Nanobody swaps at the surface of a RelE/ParE family toxin

The target, a bacterial type II toxin-antitoxin system RelE/ParE family toxin: MRIFKTRHFQRWVRKTALSDAALRKAVQEMTAGLIDTDLGGGVVKKRIGLAGRGKRGGARTLVATNKGNRWFFLFGFEKSERDNIGGDELQALQAYAADLLLLSAAHLDAAVADGALLEITDD

The starting nanobody (VHH): EVQLQASGGGLVQAGGSLRLSCAASGSTYDIIVKAWYRQSPGKERELVAKSKAGKTSYADSVKGRFTISNDAAKNTVDLQMNSLKPEDTAVYYCNAQTARFRGARIGVEDVWGQGTQVTVSS

This is the structural model for those sequences.
């Protein structure tokens, strides 16, 4: 099972209290069926609590997944920034997800080496 | 910061084949739509073939003759053109749409390559 962040997601998540460990835990929960919304097209929404804010004030993440061995954190926002994403934004994420989910292991390794994706590894 | 370079145009007899290639460079992992357009003299630019989310679509005038395909190893999007007709004569342009993240919003932006001339003689 491999878990990735996009460069955009990494730039956003650095401004939050979310750690790679919190992101790994979110994926473990999602593999157990704890997904907040299945948006279709390989895109799911997962809420992740932030320190000192509880669940209602936490982060919303949009994740590309085959619900198996591939998990890509694409986009995130806090509820204070916006309530949800628009339909055209979802379509863009779904197209992005479709392409990422088609990448072979070798292409994923190359993307990580190029810095286009950042892989979340186990400790 | 995606750049596109189209190639493979030329002169071909009716019934012949050509393969156009569109090489992408830069932030290619941001590309979400790939397409080929063409423009004939005196006409507006028209969509020929599109690849989005693993699905392809074609203009009615080229269905069954043209195939769009992706080559991830070369970062290219190709247009195989078979059974060419004089009416396929045009300047062909490749296009990409990229996902652009600006603040807390997601947008889509177009990138265009230079045109490549295809001339089909009778």
């Amino acid at each position: 099972m491999r878990i990735f962040k996009t460069r955009h997601f990494q730039r956003w998540v650095r401004k939050t209290a979310l750690s790679d460990a919190a992101l790994r835990k979110a994926v473990q929960e999602m593999t157990a069926g704890l997904i907040d919304t299945d948006l279709g097209g390989g895109v799911v929404k997962k809420r992740i609590g932030l320190a000192g804010r509880g669940k209602r004030g936490g982060a919303r993440t949009l994740v590309a997944t085959n619900k198996g061995n591939r998990w890509f954190f694409l986009f995130g926002f806090e509820k204070s920034e916006r309530d949800n994403i628009g339909g055209d934004e979802l379509q863009a994420l779904q197209a992005y997800a479709a392409d990422l989910l088609l990448l072979s292991a070798a292409h994923l390794d190359a993307a990580v080496a190029d810095g286009a994706l950042l892989e979340i590894t186990d400790d | 910061e995606v750049q596109l370079q189209a190639s493979g145009g030329g002169l071909v007899q009716a019934g012949g084949s050509l393969r156009l290639s569109c090489a992408a460079s830069g932030s290619t992992y941001d590309i979400i739509v790939k397409a080929w357009y063409r423009q004939s003299p005196g006409k507006e630019r028209e969509l020929v073939a599109k690849s989005k989310a693993g699905k392809t679509s074609y203009a009615d005038s080229v269905k069954g003759r043209f195939t769009i395909s992706n080559d991830a190893a070369k970062n290219t999007v190709d247009l195989q053109m078979n059974s060419l007709k004089p009416e396929d004569t045009a300047v062909y342009y490749c296009n990409a749409q990229t996902a652009r993240f600006r603040g807390a919003r997601i947008g889509v932006e177009d990138v265009w390559g230079q045109g490549t001339q295809v001339t089909v003689s009778s």

All structures and binding effects described here are predicted by computation, and none is measured at the bench. Numbering is sequential along each chain, with no antibody scheme.

The site is largely helical. From the nanobody's CDR1, Tyr29 rests against toxin Ala111 and Ala116, and Ile32 covers toxin Ala92, Ala95 and Tyr96. Lys52 and Ala53 of CDR2 also meet toxin Ala95. In CDR3, Phe101 lies among toxin His8, Leu93, Tyr96 and the strand residue Phe75, while Ile106 contacts toxin Phe75, Glu89 and Leu93. Backbone hydrogen bonds join nanobody Ala104 to toxin Arg82 and nanobody Ile106 to toxin Glu89, and nanobody Arg105 sits near the like charge of Arg82. Each mutant is built on and compared with the reference, the best design so far.

1. Ile32→Asn/Ala53→Phe/Phe101→Glu ranks far lower than the starting design. The mutant cannot be placed reliably on the toxin, so its contacts are unknown. Ile32 and Phe101 both cover toxin Tyr96 in the reference, and losing that nonpolar cover may matter, but no single swap can be blamed.

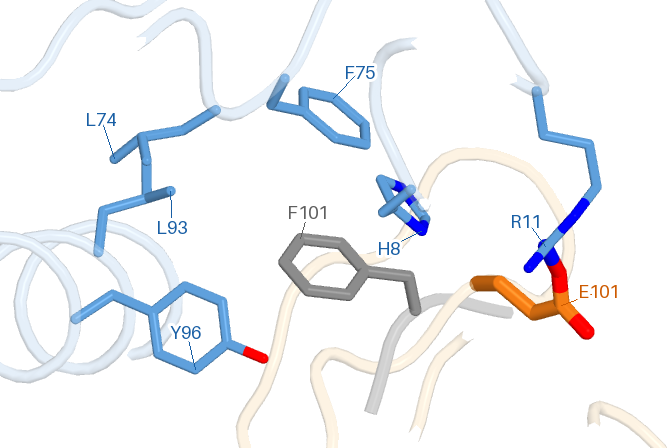
Phe101→Glu near toxin His8, Phe75, Leu93 and Tyr96, with the old side chain gray, the new one orange and toxin residues blue. Only one of the repeated predictions is pictured each time, with dashes for its possible hydrogen bonds; the text counts only contacts that most of the models share.

2. With Asp30→Trp/Arg105→Asp/Val108→Arg, the modelled interaction gets much weaker. In the reference, Asp30 only grazes toxin Tyr96, and Val108 toxin Ala92. Reversing the charge at 105 looks attractive beside toxin Arg82, but the accompanying side chains are bulky, and no trustworthy pose emerges to separate their effects.

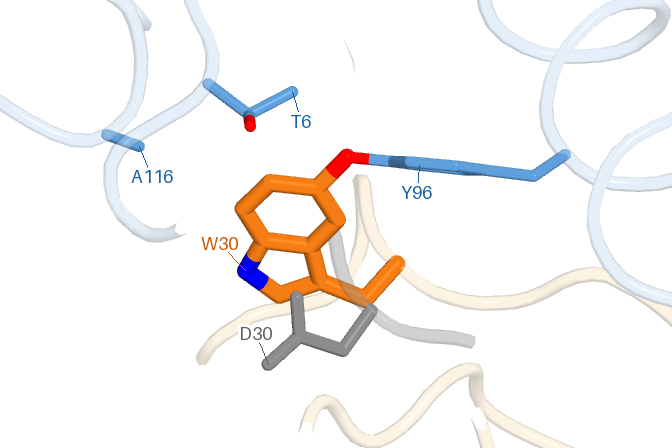
Asp30→Trp beside toxin Thr6, Tyr96 and Ala116.

3. Tyr29→Ala/Ala104→Asn/Ile106→Val is expected to hurt. Ala29 no longer reaches toxin Ala111 or Ala116, and Val106 keeps its backbone hydrogen bond but loses toxin Phe75. Asn104 holds toxin Arg82 as before. Smaller hydrophobic side chains probably leave the surface underfilled, despite a new backbone hydrogen bond between nanobody Ala53 and toxin Asp99.

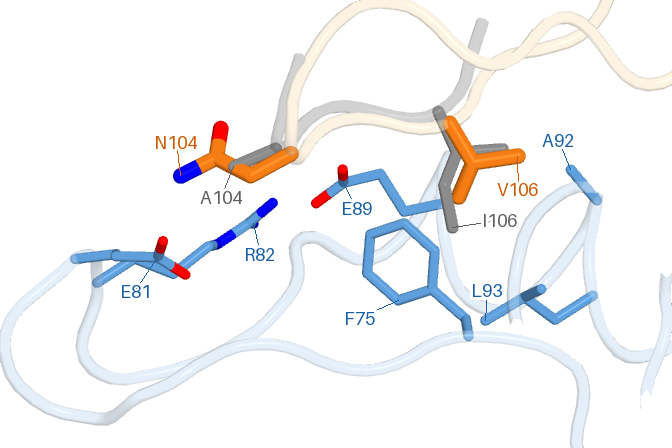
Ile106→Val and Ala104→Asn with toxin Phe75, Arg82, Glu89 and Leu93.

4. Tyr29→Ile improves the modelled interface and becomes the reference. Ile29 keeps toxin Ala116 and trades Ala111 for Leu100, while neighbouring nanobody Asp30 gains a hydrogen bond to toxin Tyr96. This aliphatic patch seems to suit a compact, branched hydrocarbon better than a phenol ring.

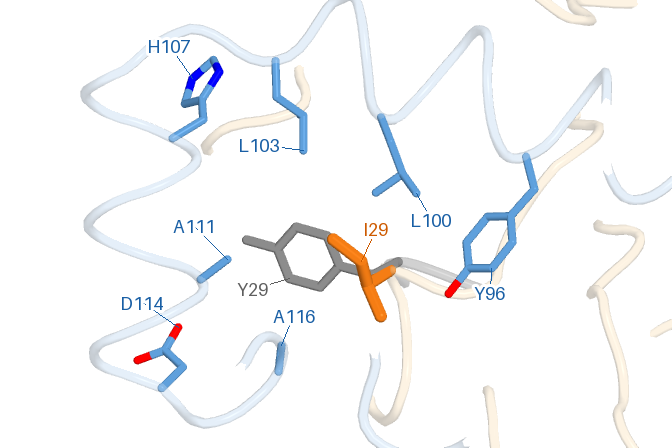
Tyr29→Ile among toxin Tyr96, Leu100, Ala111 and Ala116.

5. Ile29→Leu/Ala99→Val ranks higher, and both swaps are carried forward. Leu29 sits against toxin Ala116 and Leu117, leaving Leu100, and Val99 leans on toxin Tyr96, which alanine only skims. Better nonpolar fit at either position could account for the gain.

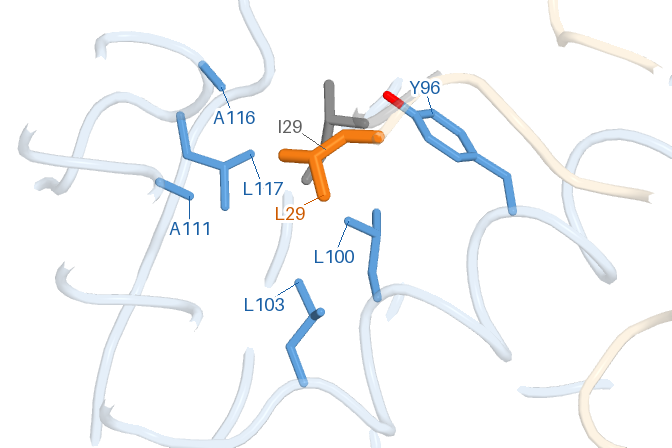
Ile29→Leu with toxin Leu100, Ala116 and Leu117.

6. Asp30→Asn leaves the ranking essentially unchanged, and the reference stays. Asp30 makes only marginal contact with toxin Tyr96 in this reference, whereas the amide forms a hydrogen bond to it. That bond apparently adds little, perhaps because it replaces bonds to water.

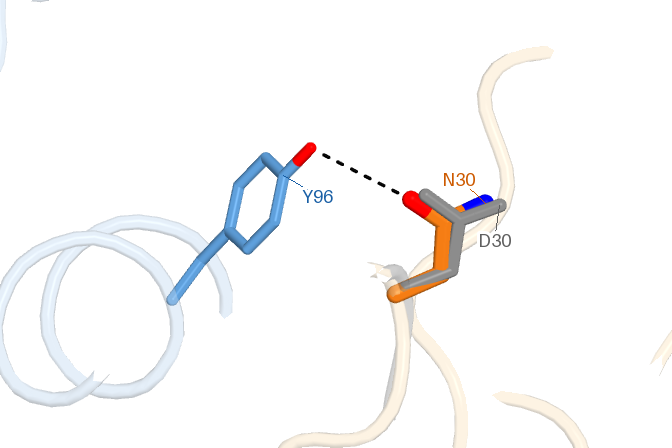
Asp30→Asn next to toxin Tyr96.

7. Phe101→Ile is predicted to make little difference and is not kept. Isoleucine retains toxin His8 and Phe75 but gives up Leu93 and Tyr96, while nanobody Asp30 comes against His8. The aromatic ring at 101 thus appears dispensable, however well surrounded it looks.

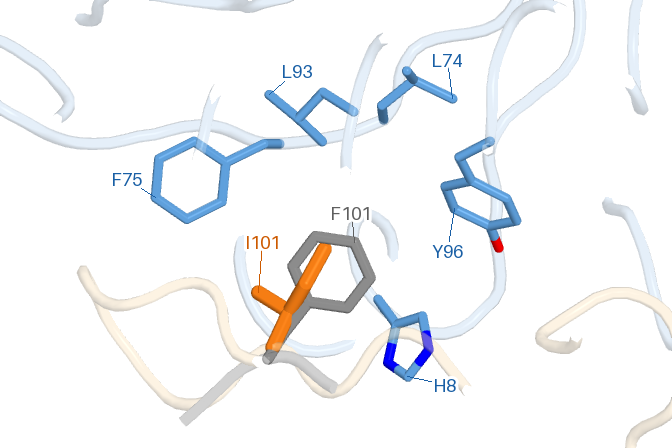
Phe101→Ile among toxin His8, Phe75, Leu93 and Tyr96.

8. With Leu29→Phe/Ala53→Tyr, the modelled interface deteriorates sharply. Phe29 adds toxin Leu100, Leu103 and Ala111 to leucine's partners, and Tyr53 settles on toxin Ala95 and Ala98. Elsewhere, nanobody Ile32 loses toxin Ala92, and nanobody Arg105 stops resting against toxin Arg82. The rings may disturb how the loops sit, but the contacts do not explain so large a drop.

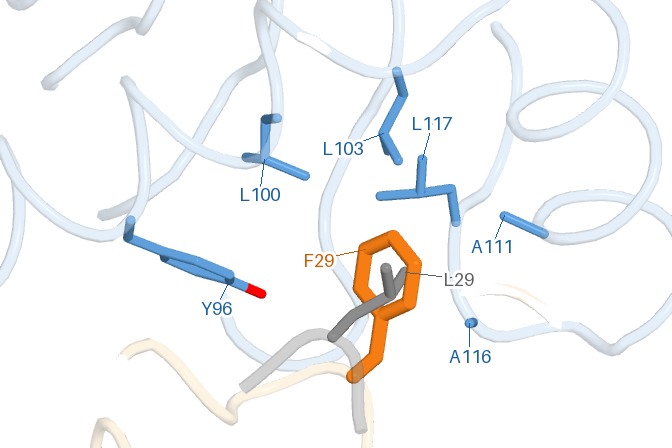
Leu29→Phe with toxin Leu100, Leu103, Ala111, Ala116 and Leu117.

9. Ala104→Gly ranks level with the reference, which stands. Glycine gives up packing against toxin Arg82 but preserves the backbone hydrogen bond, and nanobody Ile32 loses toxin Ala92. The methyl group at 104 seems to contribute little.

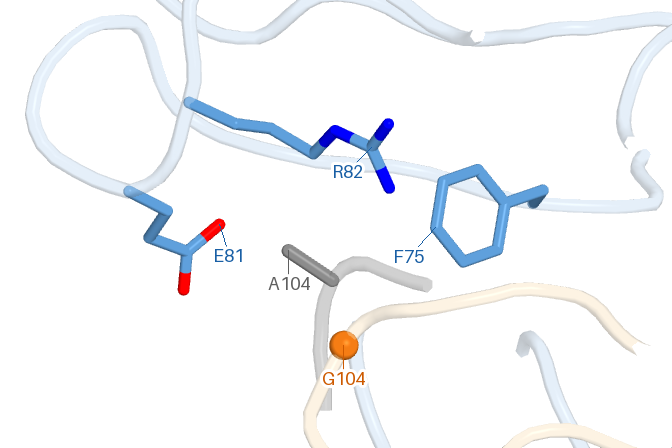
Ala104→Gly beside toxin Phe75, Glu81 and Arg82.

10. Ala104→Val is expected neither to help nor to hurt, so alanine stays. Valine touches toxin Glu81 as well as Arg82, with the same backbone hydrogen bond. Together with the glycine mutant, this suggests a position that works mainly through its main chain.

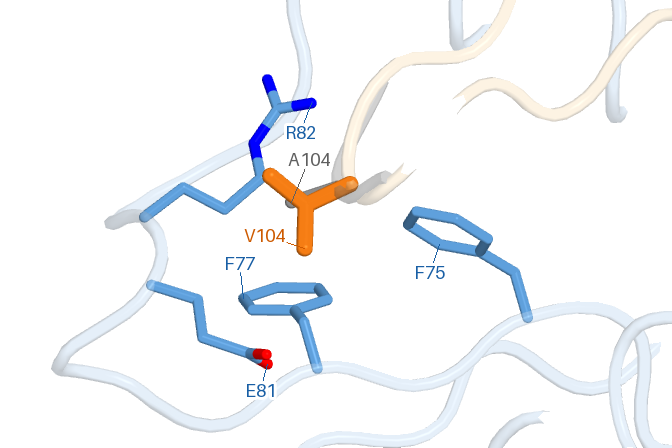
Ala104→Val near toxin Phe75, Phe77, Glu81 and Arg82.

11. Ile31→Glu/Ile32→His/Gly103→Ser makes the modelled interaction far weaker. No dependable pose is found, leaving only the old contacts as a guide. Glu31 would bring a negative charge near toxin Asp99, His32 would put a polar ring on toxin Ala92, Ala95 and Tyr96, and Ser103 might restrict CDR3 near toxin His8 and Phe75. Any of these could contribute.

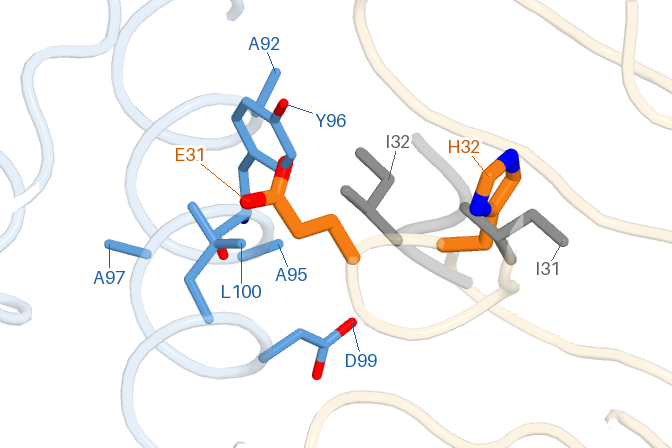
Ile32→His and Ile31→Glu, laid onto the reference pose, with toxin Ala92, Ala95, Tyr96 and Asp99.

12. Asp30→Tyr/Ile32→Gly/Ala53→Arg ranks far lower. Arg53 forms a salt bridge with toxin Asp99, hydrogen-bonds to the backbone of Ala95 and lies along Ala98 and Leu102. However, Tyr30 finds no steady partner, and Gly32 exchanges isoleucine's hydrophobic contacts for a backbone hydrogen bond to toxin Asp99. Plausibly, the new polar contacts cannot repay uncovering the helix face, although that swap is not tested alone.

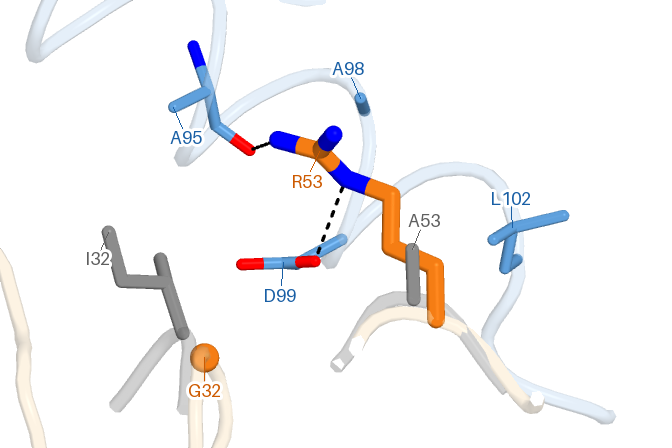
Ala53→Arg and Ile32→Gly, with the reference laid onto the new pose, beside toxin Ala95, Ala98, Asp99 and Leu102.

13. With Asp30→Asn/Val99→Ile/Phe101→Arg, the modelled interaction gets stronger, and this mutant becomes the reference. Asn30 hydrogen-bonds to toxin His8 and Tyr96. Ile99 extends beyond toxin Tyr96 to Phe75, Ala92 and Leu93, and gains a backbone hydrogen bond to His8. Arg101 stays against toxin Phe75 while hydrogen-bonding to the Gly76 backbone and forming a salt bridge with Glu81. Ile99 appears to take over much of phenylalanine's hydrophobic role as arginine reaches polar partners. Asn30 alone is neutral in mutant 6, so the gain probably needs one or both of the other swaps.

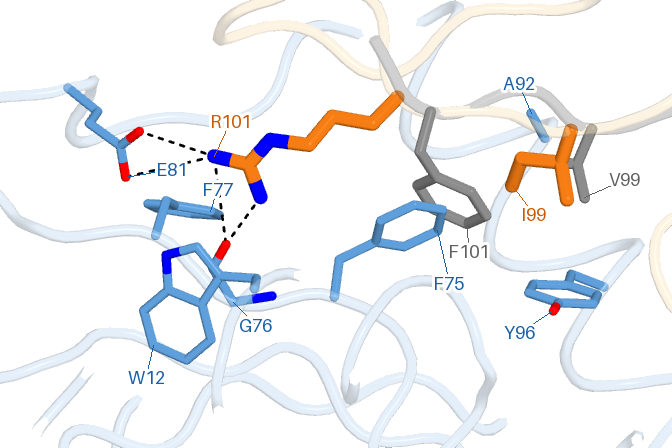
Phe101→Arg and Val99→Ile with toxin Phe75, Gly76, Glu81, Ala92 and Tyr96.

14. Leu29→Phe/Asn30→Val/Val108→Phe is expected to hurt. The pose shifts, with Phe108 lying on toxin Asp88, Glu89 and Ala92, and Phe29 leaving toxin Ala116 and Leu117 for a backbone hydrogen bond to His8. Val30 touches toxin Tyr96 but cannot make the amide's hydrogen bonds. Nanobody Ile99 loses its bond to toxin His8, and nanobody Ile32 and Lys52 lose toxin Ala95. The new contacts seem to cost more useful ones.

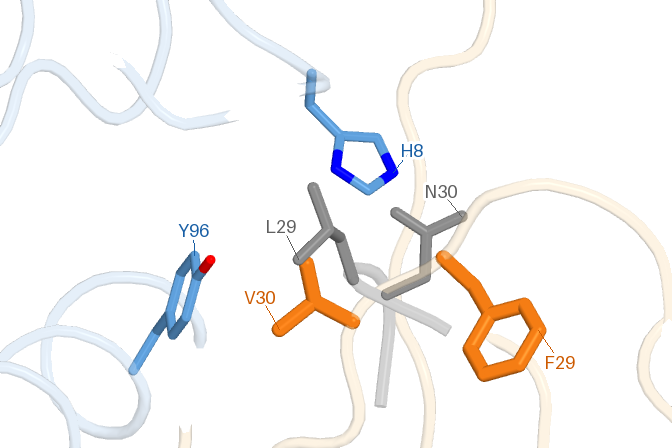
Leu29→Phe and Asn30→Val, with the reference laid onto the new pose, near toxin His8 and Tyr96.

15. Asn30→Gly/Ile106→Leu ranks far below the reference. Gly30 forfeits the hydrogen bonds to toxin His8 and Tyr96, whereas Leu106 keeps isoleucine's partners. Nanobody Leu29 picks up toxin Leu100, but Ile99 loses toxin Phe75, and Arg101 its salt bridge to toxin Glu81. Either the missing amide or the altered branching at 106 could unsettle this network.

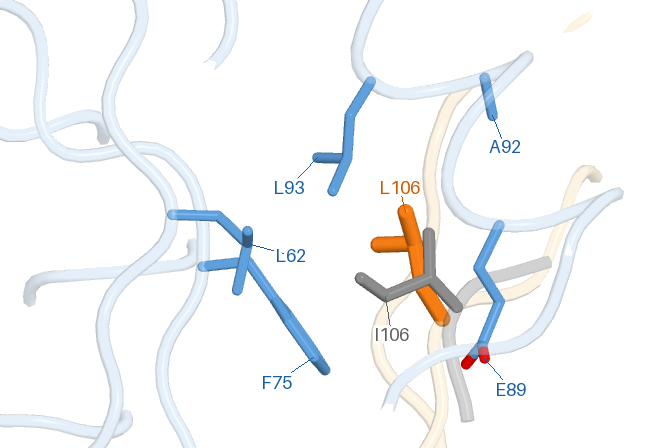
Ile106→Leu among toxin Leu62, Phe75, Glu89, Ala92 and Leu93.

The best design overall is mutant 13, which differs from the start by Tyr29→Leu/Asp30→Asn/Ala99→Ile/Phe101→Arg. It ranks far higher than the starting nanobody, and its interface is predicted with confidence.

Its sequence: EVQLQASGGGLVQAGGSLRLSCAASGSTLNIIVKAWYRQSPGKERELVAKSKAGKTSYADSVKGRFTISNDAAKNTVDLQMNSLKPEDTAVYYCNAQTIRRRGARIGVEDVWGQGTQVTVSS

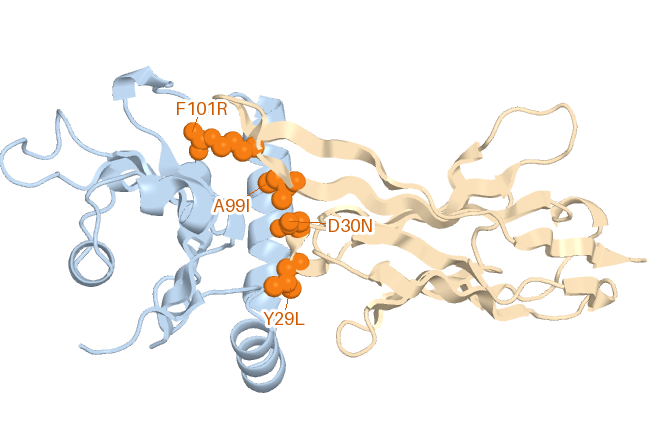
The whole final complex, with the toxin pale blue, the nanobody pale orange and the side chains that differ from the start as orange spheres.

Against this toxin, the predictions favor an aliphatic core on the nanobody: Ile32 over toxin Ala92, Ala95 and Tyr96, Ile99 and Ile106 sharing toxin Phe75 and Leu93, and Leu29 against toxin Ala116 and Leu117. Around that core they favor, in combination, an amide at 30 linking toxin His8 and Tyr96 and a long cationic side chain at 101 reaching toxin Glu81. Nanobody Arg105 pairs with toxin Asp88 in the final model despite remaining near Arg82, and position 104 accepts glycine, alanine or valine with its backbone hydrogen bond intact.

The predictions disfavor mutants that replace nanobody Ile32 with a polar residue or glycine, put phenylalanine or alanine at 29, or add bulk at 53 or 108, though each of these warnings comes from combined swaps. Additional contacts at the rim are a poor guide to predicted binding when the hydrophobic cover of the toxin's helix face is lost along the way.